Researcher: The target is a DUF922 domain-containing protein from Hanstruepera.

Target sequence: MIRILVFCIAALSFLKSDQSIPWQENYKLSWENFIGQPDPNSDAAAVTSSGITFGYRLSRVNNVIESIHVEVTAHFYPEKSWVKSNEADNHILAHEQLHFDITELYTRKLRKATSQVVVSQNANNELDAIHSRIVKELNDYQNHYDDETNYSRNHEAQAKWQKSIKEALEALKDYQ

Starting minibinder: MKYKVIASIDTEDVDADFEVEFETDSENIAVELDLSADPDGNSWSATLTVYVYDEDGEEVLAELTEETIRKTSPNFGKVY

Folding the sequences together gives this model.
Amino acid sequence: MIRILVFCIAALSFLKSDQSIPWQENYKLSWENFIGQPDPNSDAAAVTSSGITFGYRLSRVNNVIESIHVEVTAHFYPEKSWVKSNEADNHILAHEQLHFDITELYTRKLRKATSQVVVSQNANNELDAIHSRIVKELNDYQNHYDDETNYSRNHEAQAKWQKSIKEALEALKDYQ
Amino acid sequence: MKYKVIASIDTEDVDADFEVEFETDSENIAVELDLSADPDGNSWSATLTVYVYDEDGEEVLAELTEETIRKTSPNFGKVY
């Protein structure tokens, strides 16, 4: 005798969510979000810590994968982000905001790539491979941004990057 | 017919294993669990397994499992 069982699973919170700020179109960072201890040995005026939170759920019936659900979020980490108190200004803040915007760009790229994965018994490996590739590309792109702007010092390059990222985010608005 | 339902959660990299048990006479069973990522950049996984037993203690059908994997990949940008 076969019975149909239906259940719903939502994400559970085990841990007190410590300070992470999800990327939102209408929420811009302020220096109040940068609560980490500045490194006195660093020449940097500020450091932004952000990253992709990548989660997936595989539902199995009798050990056979039947469905995939993927959630991807860009987060800013206030306790790992800092600014030297004498160096906070709006130009530097805009540079740090763009680091976070670039993280969101690659979050949308990851949402797009994972949305194309077809259910198979290899889904774990496919999802993990996509995640690894996107994280590497994100890290390389973040370094490229700093190299081209000379860490915000090239104002013309900074402005071009801000425009370019705004346009790239719009091009992927369906994955917001 | 009365069914005994056991929903078991096994976790990795966090210490949050737990289990709930209830009875129902419904053929439509819902288990809702809420798991969230550790914001400190830790990765984790969890597996939910639902077991259903009839009045005679026989395990009925179709082992249902859901595996949740969460990975956090922080990156650091600088300004001078």

Modeller: All structures and substitution effects here are computed predictions, not measurements.

Researcher: The first round is E32D+D34Y+V52A. Binder Glu32 grazes target Ile9, Asp34 pairs its backbone with target Ala10 to Leu12, and Val52 has no regular partner. Is binding predicted to suffer?

Modeller: Yes. The binder cannot be placed reliably. Disturbed strand pairing is possible, but no single substitution can be blamed.

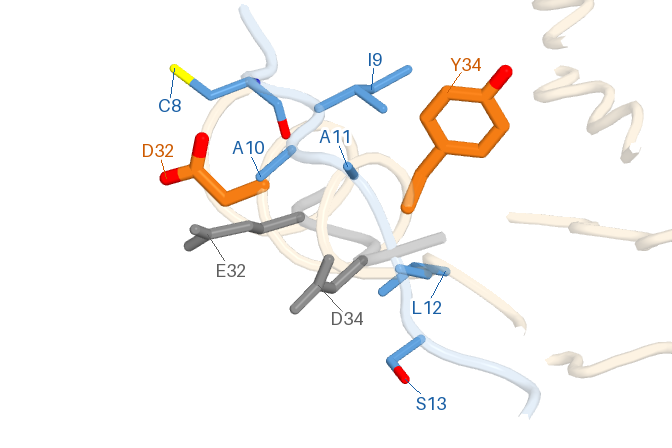
D34Y and E32D overlaid on the earlier pose near target Ile9 to Leu12, with old side chains gray, new ones orange and target residues blue. Only one of the repeated predictions is pictured each time, with dashes for its possible hydrogen bonds; the text counts only contacts that most of the models share.

Researcher: D34N+L48Y+I69L changes binder Asp34 again, Leu48, which lacks steady target contact, and Ile69, which lies against target Tyr56 and bonds to its backbone. Any predicted penalty?

Modeller: Yes, a penalty, with no dependable pose to explain it. Tyrosine's extra bulk might strain the binder's fold.

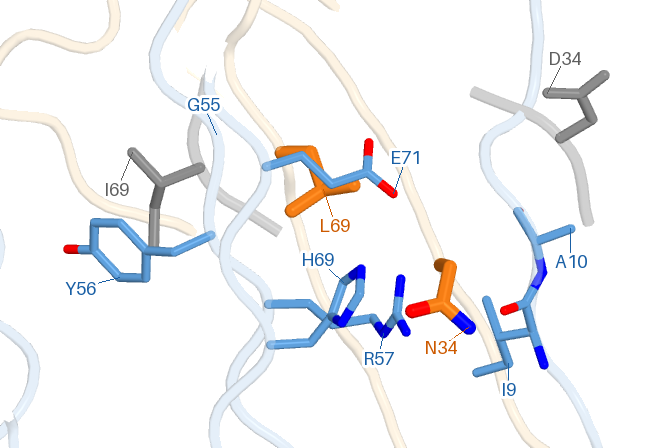
D34N and I69L overlaid on the earlier pose near target Ala10 and Tyr56.

Researcher: Binder Glu66, in the fifth strand, salt-bridges target Arg57 and hydrogen-bonds to target Ser59. True or false: E66P would raise predicted affinity.

Modeller: False; it falls, and the placement becomes uncertain. Proline removes the carboxylate and restricts the backbone, probably a poor fit for a paired strand.

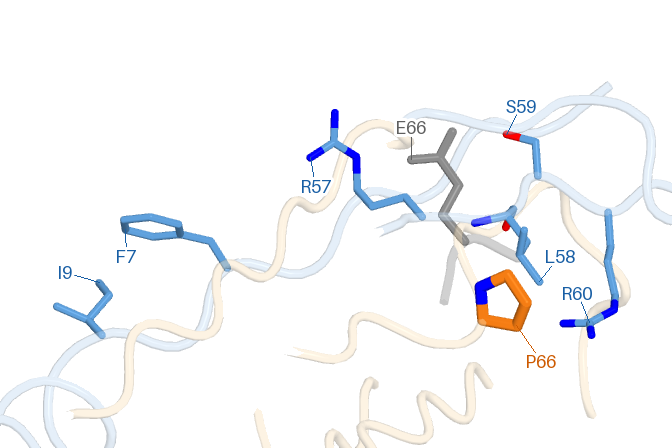
E66P near target Arg57 and Ser59.

Researcher: Next is A62V+I69R+G77E. Binder Ala62 brushes target Val61 and Asn62, while Ile69 and Gly77 pair with target Tyr56 and Thr48. Is the computed effect positive, negative or null?

Modeller: Negative, without a trustworthy complex. Position 77 may lack room for a side chain, though that is untested alone.

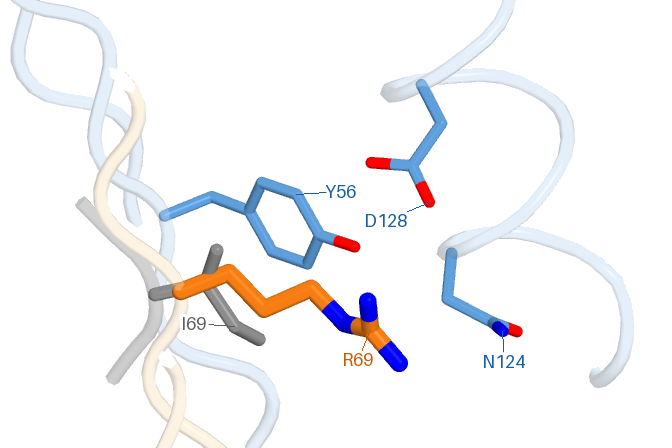
I69R near target Tyr56 and Asp128.

Researcher: In E32I+S36L+Y80W, binder Glu32 skims target Ile9, Ser36 has no stable contact, and terminal Tyr80 nestles among target Asp43, Ala44, Tyr151 and Arg153. Favourable or unfavourable in the model?

Modeller: Unfavourable. No convincing arrangement emerges. Tryptophan could be too large there, but either accompanying change could be responsible.

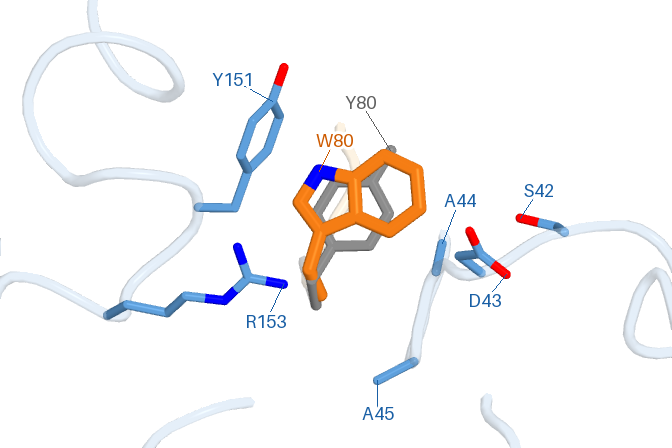
Y80W near target Asp43, Ala44, Tyr151 and Arg153.

Researcher: Consider L33V+D34Y+E67L. Binder Leu33 and Asp34 pair around target Ala10; Glu67 pairs with target Leu58 and salt-bridges target Arg60. Does this impair predicted binding?

Modeller: No, it is left about intact, so the starting design remains the current lead. The pose shifts: Val33 pairs with target Phe7, Tyr34 meets target Ile9, and Leu67 makes only glancing contacts. The new pairing may offset the lost bonds.

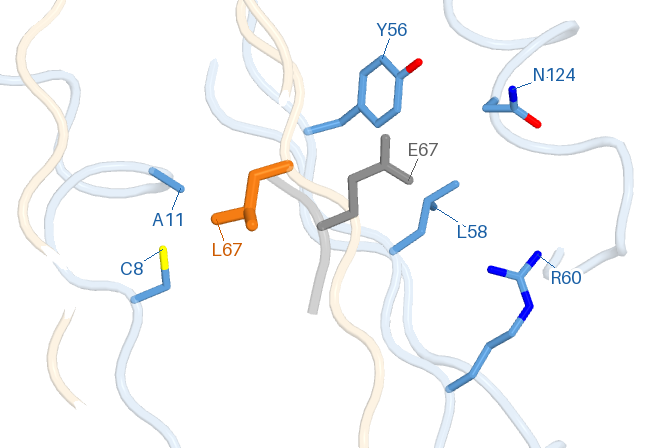
E67L near target Tyr56, Leu58 and Arg60.

Researcher: L33F+D34N+T68E alters that same binder pair, plus Thr68, which lightly touches target Tyr56 and Arg57. Any computed cost?

Modeller: Yes, and the docking is unreliable. D34N appears in both this setback and the second round, but always in company, so the cause stays open.

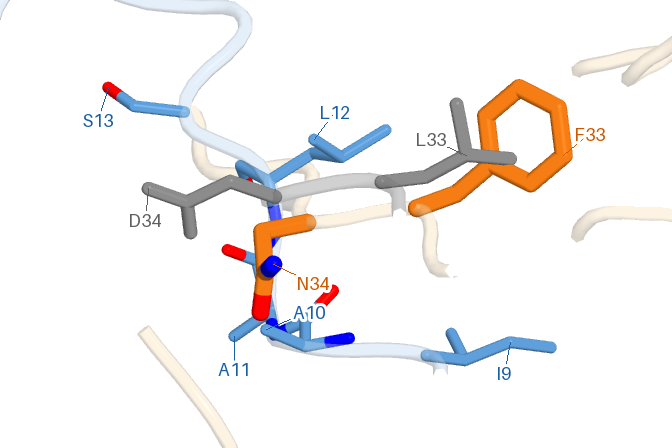
D34N and L33F overlaid on the earlier pose near target Ala10 to Leu12.

Researcher: In E63D+I69L+K71N, binder Glu63 bonds through its backbone to target Asn62, Ile69 rests on target Tyr56, and Lys71 salt-bridges target Asp128 beside target His131. True or false: predicted affinity rises.

Modeller: False; it drops, leaving no well-defined pose. Short, neutral asparagine cannot replace lysine's salt bridge, a plausible but unisolated cause.

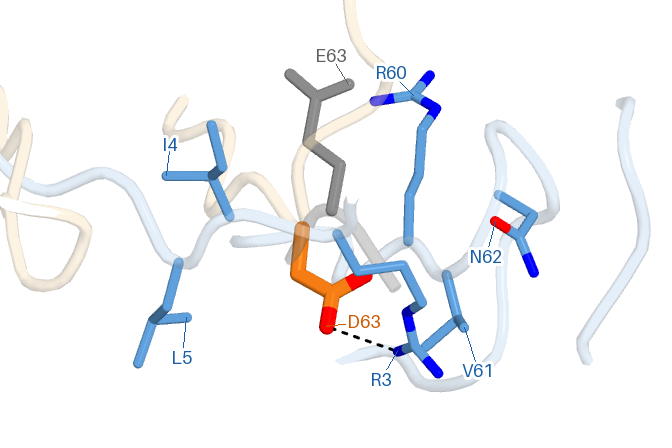
E63D near target Arg60, Val61 and Asn62.

Researcher: Binder Ala16, in the second strand, contacts target Phe14. Is A16I's predicted effect positive, negative or null?

Modeller: Essentially null, so it is not kept. Ile16 finds no lasting partner, suggesting that the Phe14 contact contributes little.

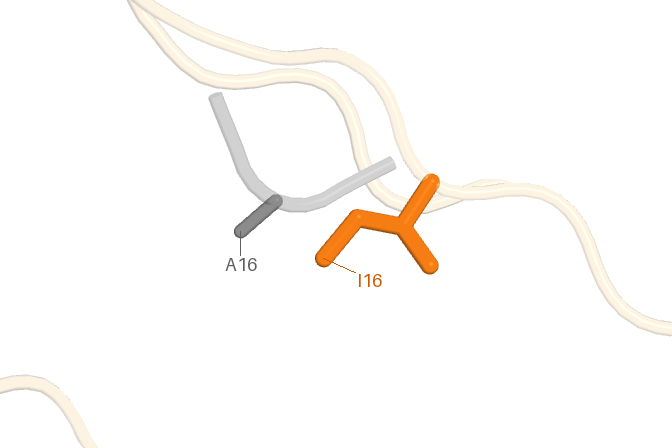
A16I, with the old binder overlaid on the new pose and no target residue near enough to draw.

Researcher: Binder Lys78 leans on target Tyr151, and its backbone bonds to target Asp146. Is K78E modelled as favourable or unfavourable?

Modeller: Favourable, and it becomes the current lead. Glu78 keeps target Tyr151, adds target Ala44 and makes a backbone bond to target His95. The binder's third strand gains contacts with target Val6 to Cys8, while its Ser73 loses a bond to target His131. Better seating seems likelier than simple charge attraction, since target Glu96 and Asp146 nearby are acidic too.

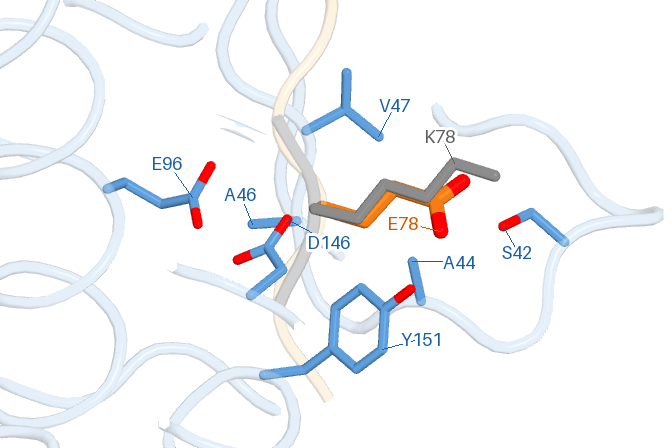
K78E near target Ala44, Glu96, Asp146 and Tyr151.

Researcher: A30S+E63F+E78D changes that new glutamate, along with binder Ala30, paired with target Phe7 and Ile9, and Glu63, bonded to target Asn62. Is predicted binding impaired?

Modeller: No, it is about unchanged, and the current lead stays. In a shifted pose, Ser30 and the shorter Asp78 keep only faint contacts. Phe63 settles against target Val6, Ser59 and Val61, perhaps compensating.

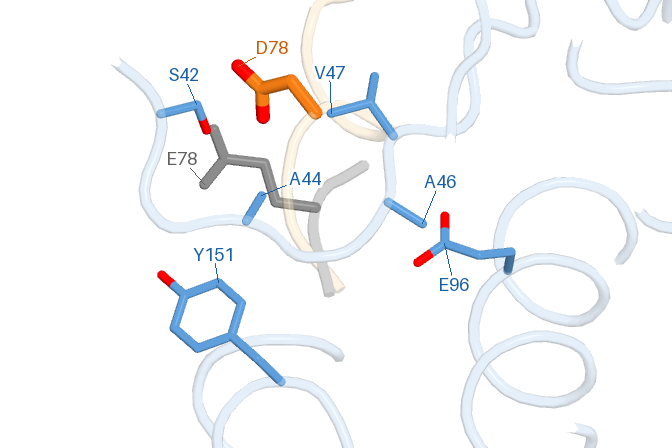
E78D near target Ala44, Ala46 and Tyr151.

Researcher: For E32R+P39E+P74R, binder Glu32 now pairs with target Cys8 to Ala10, Pro39 hovers near target Asp18, and Pro74 touches target Tyr77. Any predicted penalty?

Modeller: None to speak of, and no bonus, so nothing is kept. Arg32 disengages, Glu39 grazes target Lys16, and Arg74 retains target Tyr77 but approaches the like-charged target Lys80. The third strand's pairing looks dispensable.

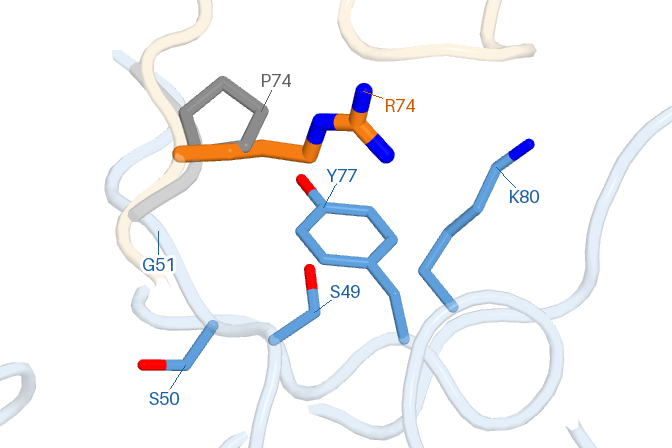
P74R near target Tyr77 and Lys80.

Researcher: In D34A+V50P+G77R, binder Asp34 pairs with target Ala10, Val50 touches target Cys8, and Gly77 pairs with target Thr48. True or false: computed affinity improves.

Modeller: False; it falls sharply, and no credible pose survives. Proline may break the binder's fourth strand, and arginine may crowd position 77. Their effects cannot be separated.

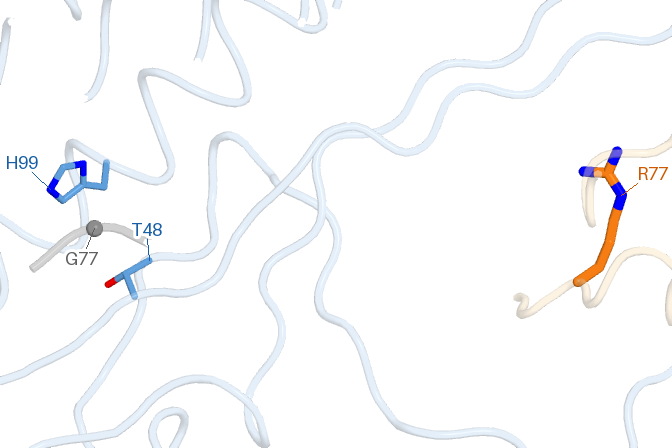
G77R overlaid on the earlier pose near target Thr48 and His99.

Researcher: Take D15N+A62D+T72Q. Binder Asp15 has no consistent partner, Ala62 brushes target Val61 and Asn62, and Thr72 sits against target Thr53. Positive, negative or null in the prediction?

Modeller: Positive; all three join K78E in the current lead. Asp62 sits closer and hydrogen-bonds to target Asn62, Gln72 keeps target Thr53, and Asn15 stays unengaged. Binder Ser73 regains target His131, although some third-strand contacts go. Asp62 may secure its loop, but the credit is shared.

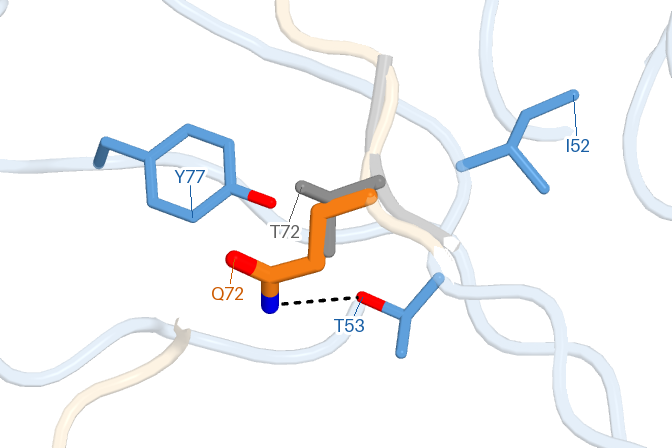
T72Q near target Thr53 and Tyr77.

Researcher: Binder Glu66 still engages target Arg57 and Ser59. Is E66S predicted to be favourable or unfavourable?

Modeller: Unfavourable. Ser66 loses both partners and touches target Cys8 instead, and new third-strand backbone bonds do not make up for it. With proline also faring worse, glutamate's reach and polar tip probably matter.

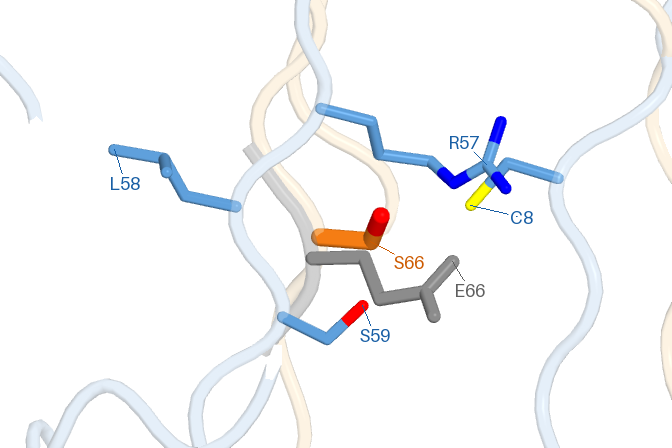
E66S near target Cys8, Arg57 and Ser59.

Researcher: In A30R+I69K+P74I, binder Ala30 now just reaches target Leu5, Ile69 lies along target Tyr56, and Pro74 meets target Tyr77. Does predicted binding weaken?

Modeller: No, it improves greatly, and all three enter the current lead. Lys69 keeps target Tyr56 and adds a salt bridge to target Asp128. Ile74 contacts target Tyr77 and Lys80, and probably suits a strand better than proline. Arg30 has no steady partner. The pose also shifts, bringing the binder's first strand against target Arg3. Arginine at 69 appeared in an earlier losing combination, so positive charge there is no guarantee.

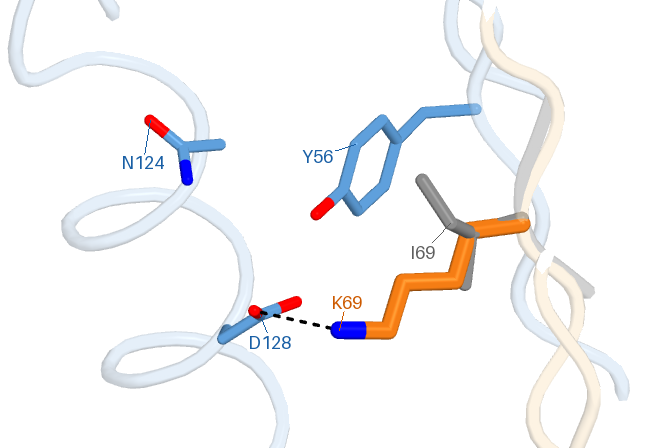
I69K near target Tyr56 and Asp128.

Researcher: With D17E+S26T+F76Y, binder Asp17 and Ser26 have no regular contacts, while Phe76 covers target Val47 and Ser49. Any modelled penalty?

Modeller: Yes, a large one. Tyr76 keeps those partners, Glu17 stays free, and Thr26 reaches target Ile2 and Ile4. The pose moves and the first strand loses target Arg3, which may explain the drop, even though binder Glu66 recovers a salt bridge to target Arg57 that the current lead lacks.

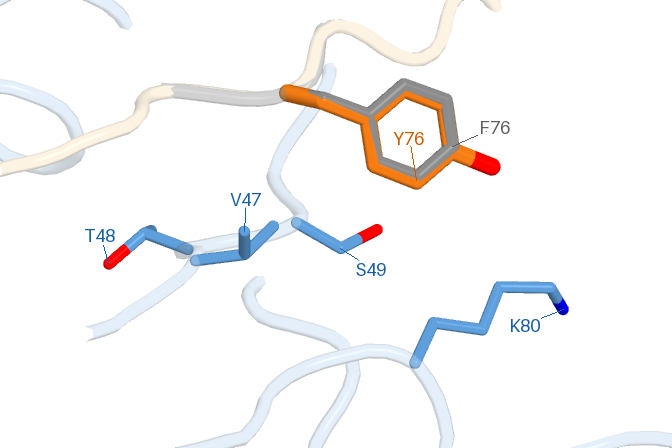
F76Y near target Val47 and Ser49.

Researcher: Which design comes out best?

Modeller: The one carrying D15N+A30R+A62D+I69K+T72Q+P74I+K78E. It is predicted to bind far better than the start, with a confidently modelled interface.

Final sequence: MKYKVIASIDTEDVNADFEVEFETDSENIRVELDLSADPDGNSWSATLTVYVYDEDGEEVLDELTEETKRKQSINFGEVY

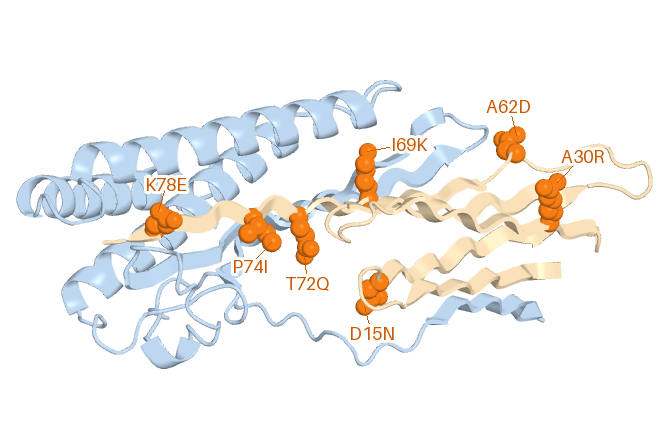
The final complex, with the target pale blue, the binder pale orange and side chains changed from the start as orange spheres.

Researcher: What does this target want from a binder?

Modeller: The predictions favour a long binder strand, positions 64 to 79, paired backbone to backbone with target Ala45 to Arg60. A second pairing joins the binder's first strand to target Arg3 through Ala11, though contacts with that segment vary between designs.

On the binder, glutamate at 66 and 78 has the clearest support, from single substitutions. The best model also has Glu67 facing target Arg60, Lys69 and Lys71 reaching target Asp128, Asp62 bonding to target Asn62, and Asn75 bonding to target Asn139. Hydrophobic and aromatic side chains fill out the end: Ile74 on target Tyr77, Phe76 on target Val47, Val79 against target Ala46 and Ile92, and Tyr80 beside target Tyr151.

The predictions argue against proline or serine at 66. More tentatively, since these changes only came in combinations, they favour avoiding proline at 50, large residues in place of Gly77, and losing Lys71.